Client: Which surface of the target does this minibinder cover? The target is a DUF3828 domain-containing protein from Stenotrophomonas, and the 92-residue starting design is the first incumbent.
Target: MSQWTRVCGGLAVALLCAPTAQAGQACDDPVVVARRFQQASMDGLLATPAEVLTPALGRLFAEERDCQEREQGICHLDSDPWLDGQDGEIDAPFAFARVAGSAADVATVEVRYAVWGEPYRVLLSLRQRGDGCWGVDDMTTQRGSRLRDQLTEPL
Starting binder: RRLDPDRLSPATREIALAILREAARAAGGEVEPSLAEEFEVRPSRVRDAPPSPESLRRVYHLLLRRLRRNFPGPALREAARRRARELGVPLD

Predicted complex (target, then binder):
């Protein structure tokens, strides 16, 4: 009885407190992932850590880094997608809002900010990775330019 | 993919044109007259502002890519690089 209740009470607590896969597998929601992507990409788009990307976008970034090295500068990425252009100044603050999604494993986050003081926005497309956590899969500028299209367009 | 002259600030455009002029001088004449013409027929649609280091670096590399396609000699590219450094383009 005492062994059972103390240890078994610990068992029930251990099941709850042994957040088994739960605490160790907690994934950030899409808005948090989008915020991390924005923050990391300000130091250089292609330097964005792989853990905030889908494997597909991560591979495109790696290929682009390799291509830029071979071409000694510019490869496919001839603009800053946050600027949607070659020149400009990105102005904080950034505001993030999830847009209604079409599927459970797809999310869209609208990011609002300014370029040279003029309001601007982009859409980040996120998908769940093999581990169930969200990663940024694409970026669509206000003018409709898609990052994955840019990265795969023939030179 | 290529420069958009109308979306570059006047300050950035001035730097780009100065680099082109130096490349032309090194080549003994005009270099990329179609590009200089594009700047003229597509005036800036954005306000004047100090260019960011990333903007200058990006524009410089786009200029070099266009120059390399039509003028492969190293002297032209070295003149462009030297002029860019003088104008504050951060090249490492």

Consultant: It covers a mostly loop-built surface: target residues I74 to G88, with E71, W116, R143 and L155 around them. Acidic D78, D80, D84 and D87 sit near greasy I74 and W116, while R143 adds positive charge. The binder's N-terminal loop, its 46–49 loop and its helix 3 do most of the touching. Everything here, structures and outcomes alike, is a computational prediction; no assay stands behind it.

Client: The first round combines L3K, R47K and L62D. With these mutations, would the binder hold onto the target more firmly?

Consultant: No, far less firmly, by prediction. In the incumbent, helix-3 L62 packs against target I74, D78 and Q86, loop residue R47 packs on W116 and hydrogen-bonds to its backbone, and L3 only grazes Q86. The model finds no reliable placement for the triple mutant, so its new contacts can't be read. A likely contributor is L62D, which puts a negative charge beside D78, but the three aren't separated.

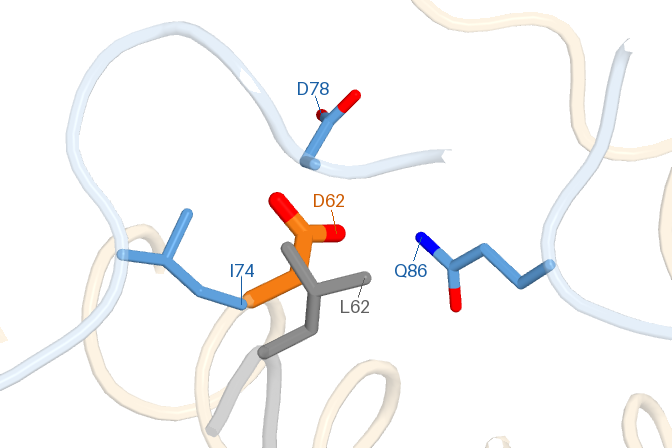
Close-up of L62D, with the old side chain in gray, the new one in orange and target residues I74, D78 and Q86 in blue. Dashes in these pictures mark polar contacts in a single prediction; the text goes by what most predictions agree on, which may be fewer bonds.

Client: Against the same incumbent, is binding to the target enhanced by the L8I, S52A variant?

Consultant: No, it is essentially unaltered in the prediction, so the incumbent stays. L8, in the N-terminal loop, goes from packing on Q86 to a light touch on Q86 and D87 as isoleucine. Loop residue 52 grazes G88 either way. Nearby, D4 gains a salt bridge with R143 and R7 packs on that same arginine. Perhaps these gains offset the looser packing at position 8.

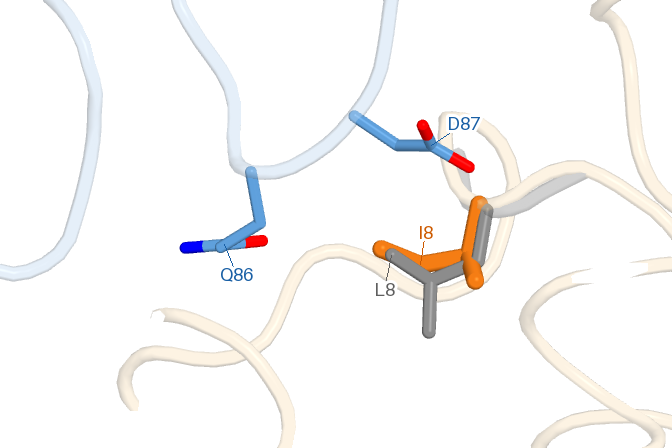
Close-up of L8I, with target residues Q86 and D87.

Client: Next come L3A, T12K and R58H together. Harmful or helpful?

Consultant: Harmful, apparently: predicted binding is worse. K12, on helix 1, gains a salt bridge with D87 and a hydrogen bond to Q86. But R58, which packs on S79 and Q86 from helix 3 and bonds to Q86's backbone, becomes a histidine packing on I74 instead. A3 makes only slight contacts. The whole pose shifts, and the backbone hydrogen bonds from R1 and R2 to D78 and Q86 disappear. The likely lesson is that one new charge pair doesn't repay a lost network, though no single mutation can be blamed.

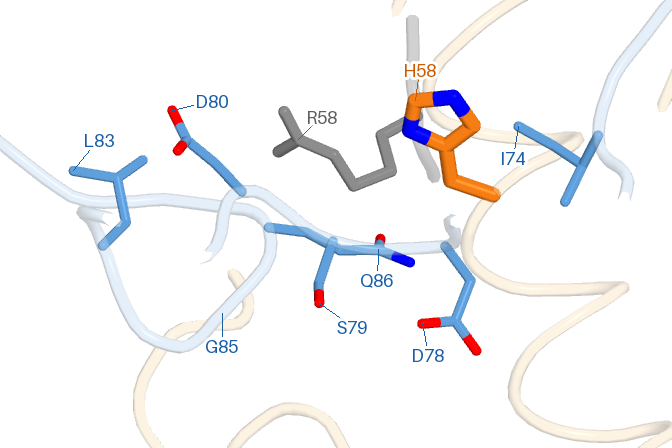
Close-up of R58H, with target residues I74, D78, S79, D80, L83, G85 and Q86.

Client: The incumbent is still the starting design. If R68D is made alone, does the binder hold on more firmly?

Consultant: No, about as firmly as before, the model says. R68 lies on helix 3, where its side chain hydrogen-bonds to the backbone of E71. D68 has no steady contact with the target. That bond therefore seems to contribute little here.

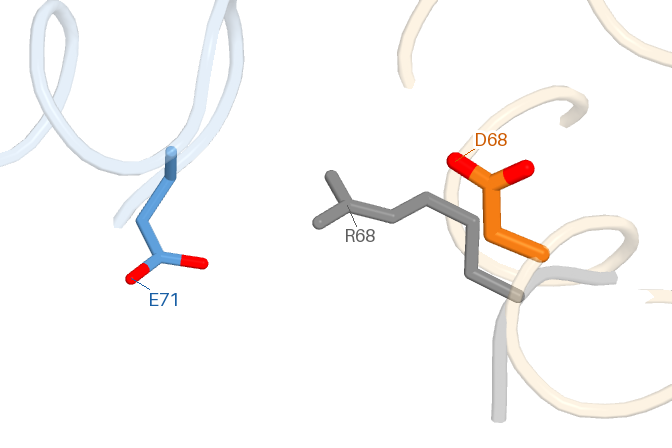
Close-up of R68D, with target residue E71.

Client: Is binding enhanced by the R7K, L8A, P51G variant?

Consultant: No, it is predicted to be greatly diminished, with no dependable pose. R7's side chain hydrogen-bonds to the backbone of D84 while sitting close to R143, a like charge. L8 packs on Q86, and P51 has no steady contact. Alanine offers less surface than leucine, which may hurt at position 8, but the round can't divide the loss among the three.

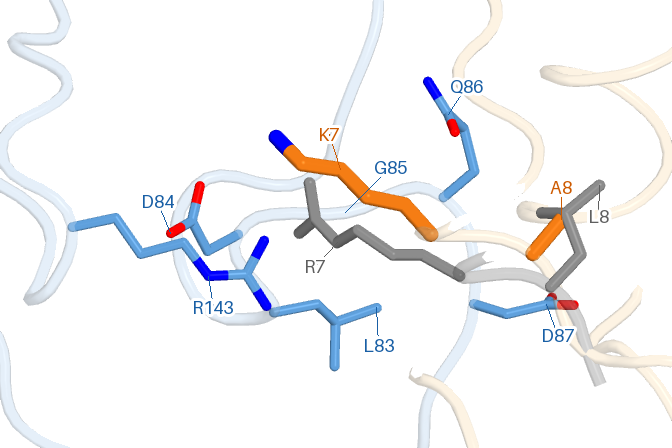
Close-up of R7K and L8A, with target residues L83, D84, G85, Q86, D87 and R143.

Client: Now H61F, R66N and N70L, all on helix 3. Harmful or helpful?

Consultant: Harmful, apparently, and severely so in the prediction. Only H61 touches the target beforehand, packing on G73 and I74; R66 and N70 have no steady contact. The modelled complex loses its confident placement. Phenylalanine is greasy enough for I74, so its bulk might be a problem, but the contacts don't settle which mutation does the damage.

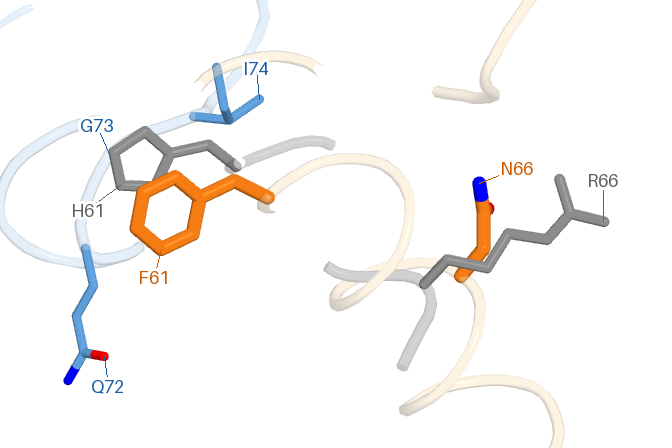
Close-up of H61F and R66N, with target residues Q72, G73 and I74.

Client: With R58S and H61A instead, would the binder hold on more firmly?

Consultant: No, far less firmly, by prediction. Both mutations shorten helix-3 side chains that meet the target: R58, on S79 and Q86, and H61, on G73 and I74. Again there is no trustworthy pose to inspect. Losing reach and packing surface at two neighboring sites is a plausible cause, with the shares unknown.

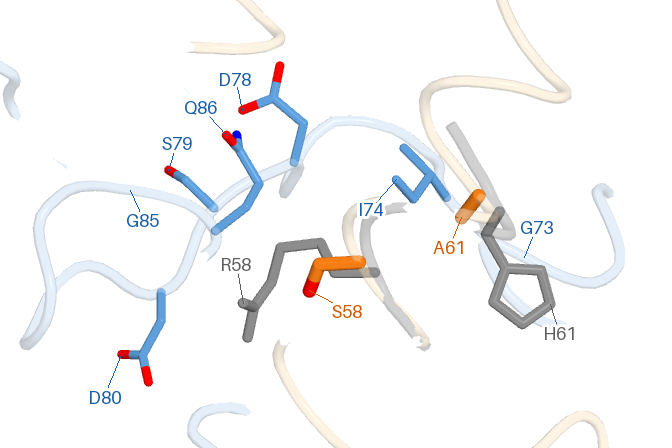
Close-up of R58S and H61A, with target residues G73, I74, D78, S79, D80, G85 and Q86.

Client: Is binding enhanced by the H61R, L76S variant?

Consultant: No, the model expects it to be strongly diminished. H61R puts a charged side chain where histidine packs on G73 and I74, a poor match for greasy I74. L76, on helix 4, has no steady target contact, so any effect of L76S would be indirect. The new pose is too uncertain to tell the two apart.

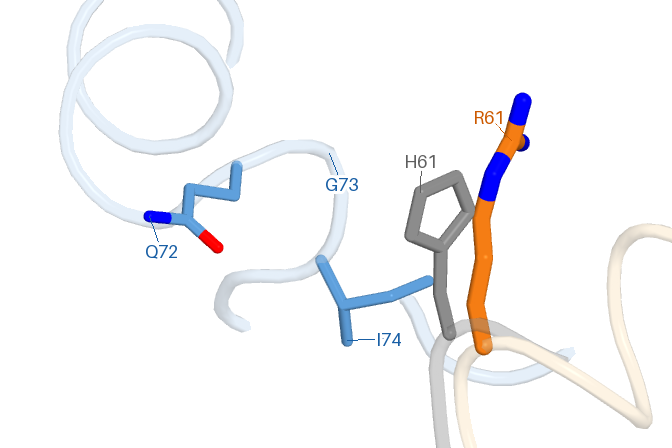
Close-up of H61R, with target residues Q72, G73 and I74.

Client: The next round brings R47P, H61M and R65M. Harmful or helpful?

Consultant: Helpful, apparently: predicted binding is better, and all three carry forward in a new incumbent. P47 gives up R47's hydrogen bond to the backbone of W116 but still packs on that tryptophan. M61 packs on I74. M65, also on helix 3, only brushes I74 and loses R65's bond to the backbone of C75. Elsewhere, R7 now packs on R143 and S55 bonds to the backbone of G88. Apolar side chains plausibly suit I74 and W116, but the gain belongs to the trio.

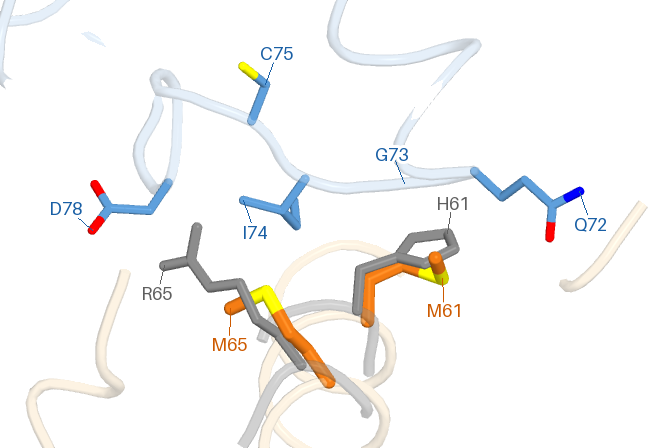
Close-up of H61M and R65M, with target residues Q72, G73, I74, C75 and D78.

Client: From that new incumbent, P47R, S55A and L76S are made. Does the binder hold on more firmly?

Consultant: No, far less firmly in the prediction, and the pose is no longer reliable. P47R restores the starting arginine in place of the proline on W116. S55A removes a helix-3 hydroxyl that hydrogen-bonds to D87 and to the backbone of G88. L76 remains away from the target. Losing S55's polar contacts is a reasonable suspect, not an isolated one.

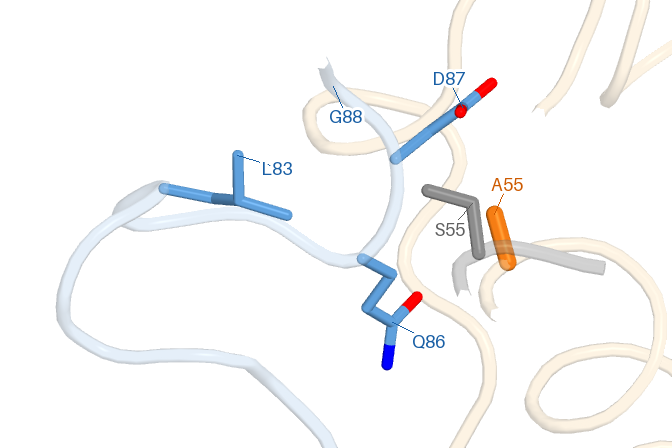
Close-up of S55A, with target residues L83, Q86, D87 and G88.

Client: Is binding enhanced by the P5L variant, a single mutation in the N-terminal loop?

Consultant: Yes, enhanced, the model predicts, and P5L joins the incumbent. Neither P5 nor L5 steadily touches the target, so the benefit must be indirect. Next door, D4 gains a salt bridge with R143, a sensible pairing of opposite charges, while L8 loses its packing on Q86. The contacts don't fully explain the gain: the same salt bridge appears with L8I and S52A, without improvement.

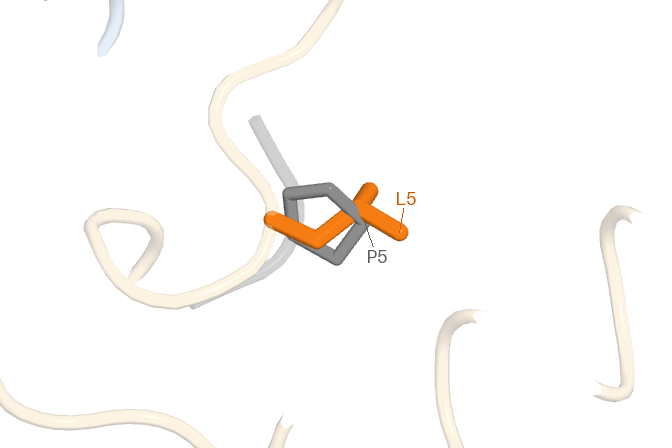
Close-up of P5L, with no target residue close enough to be drawn.

Client: With L5 now in place, are T12H, R58Y and L62S harmful or helpful?

Consultant: Harmful, apparently, and by a large predicted margin. T12 hydrogen-bonds to D87 and packs on it; R58 packs on S79 and Q86 and bonds to Q86's backbone; L62 packs on I74, D78 and Q86. All three change at once, and the confident pose is gone. L62S swaps a greasy side chain for a small polar one, which likely weakens the packing, but the individual costs stay hidden.

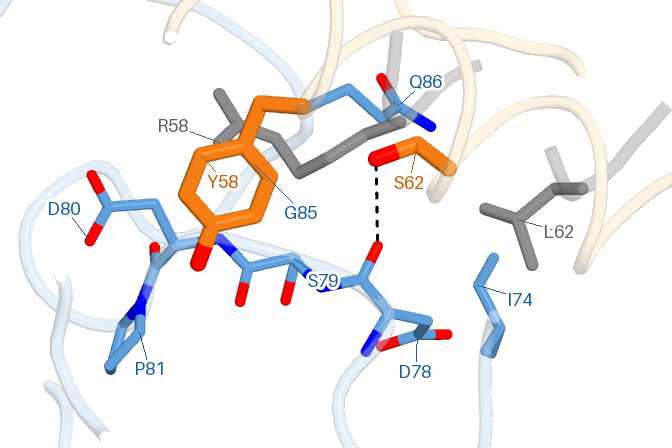
Close-up of R58Y and L62S, with target residues I74, D78, S79, D80, P81, G85 and Q86.

Client: Would R1N, R7W and L8S make the binder hold on more firmly?

Consultant: No, far less firmly, by prediction. R1 packs on I74 and L155, and its backbone hydrogen-bonds to D78. R7 bonds to the backbone of D84 and packs on R143. L8 merely grazes Q86 and D87. Tryptophan can't replace arginine's charge or its full hydrogen-bonding ability, a possible factor, but with no reliable pose the blame can't be assigned.

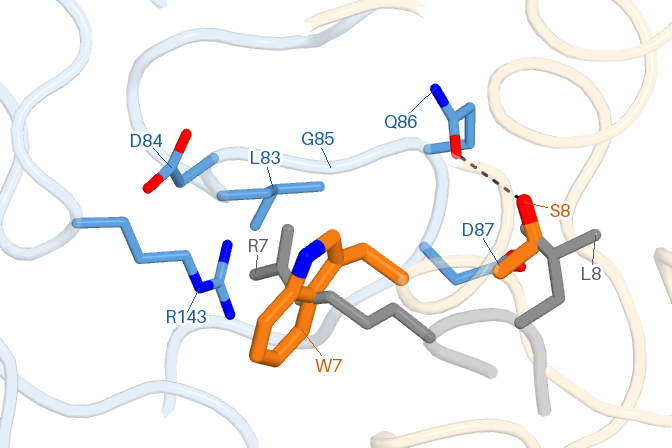
Close-up of R7W and L8S, with target residues L83, D84, G85, Q86, D87 and R143.

Client: R68D returns, alone, on the present incumbent. Is binding enhanced?

Consultant: No, diminished this time, the model predicts. Here R68 no longer has a steady contact with the target, and neither does D68. L3 even gains packing on Q86. The contacts don't explain the loss; they show only that the same mutation can score differently in a changed background.

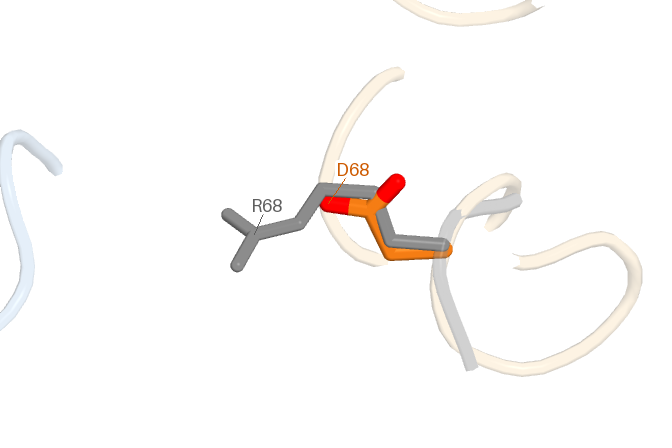
Close-up of R68D, with no target residue close enough to be drawn.

Client: And T12V with M61L: harmful or helpful?

Consultant: Helpful, apparently: predicted binding is better, and both mutations carry forward. V12 loses T12's hydrogen bond to D87 but still packs on that residue. L61 keeps M61's packing on I74. Leucine's greasy surface suits I74, a likely part of the gain, though the two mutations aren't tested apart.

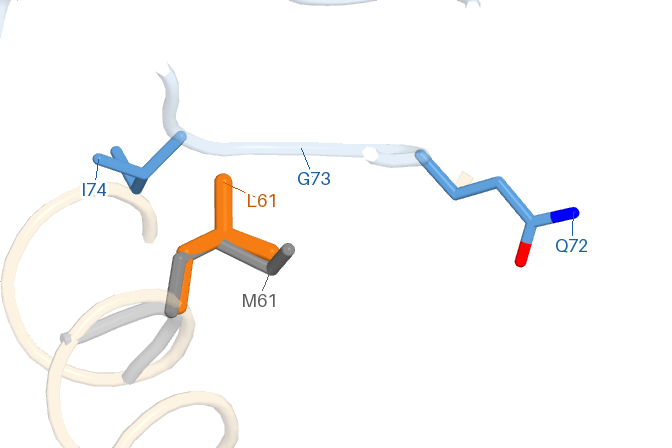
Close-up of M61L, with target residues Q72, G73 and I74.

Client: So which design stands at the end, and what does this target want from a binder?

Consultant: The last incumbent is the overall best, carrying P5L, T12V, R47P, H61L and R65M. It is predicted to bind far better than the start, with a confident modelled interface.
Final binder: RRLDLDRLSPAVREIALAILREAARAAGGEVEPSLAEEFEVRPSRVPDAPPSPESLRRVYLLLLMRLRRNFPGPALREAARRRARELGVPLD

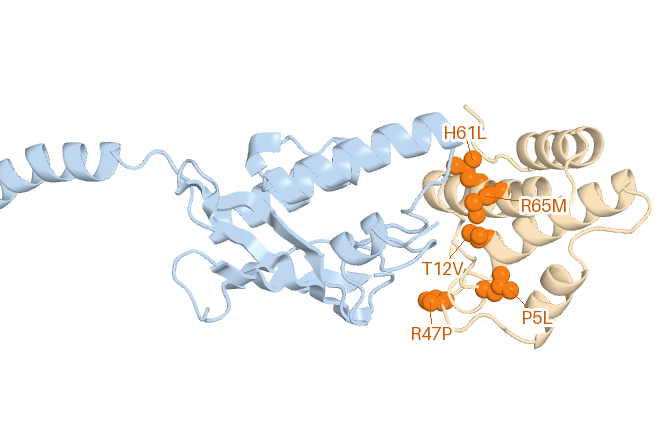
The whole final complex, with the target in pale blue, the binder in pale orange and the side chains that differ from the start as orange spheres.

Consultant: The predictions favor three zones. In the N-terminal loop, the backbones of R1, R2, D4 and S9 hydrogen-bond to D78, Q86 and D87. D4 pairs with R143, and R7 reaches the backbone of L83 and D84. Keeping R7 looks prudent, since both rounds that replace it fail badly, always in company.

Around W116, V46, P47 and A49 offer packing. On helix 3, position 61 favors a flexible, apolar side chain: methionine and leucine appear in improved designs, while phenylalanine, alanine and arginine appear only in losing combinations. L62 should probably stay greasy, since aspartate and serine both sit in failed sets. R58 and S55 look worth keeping for their polar contacts with Q86 and D87. At position 12, valine's packing on D87 seems sufficient.

What to avoid, with the doubt that combined mutations leave, is charge against I74, acid beside D78, and trimming several contact residues at once. P5L adds a caution: a residue that never touches the target can still matter.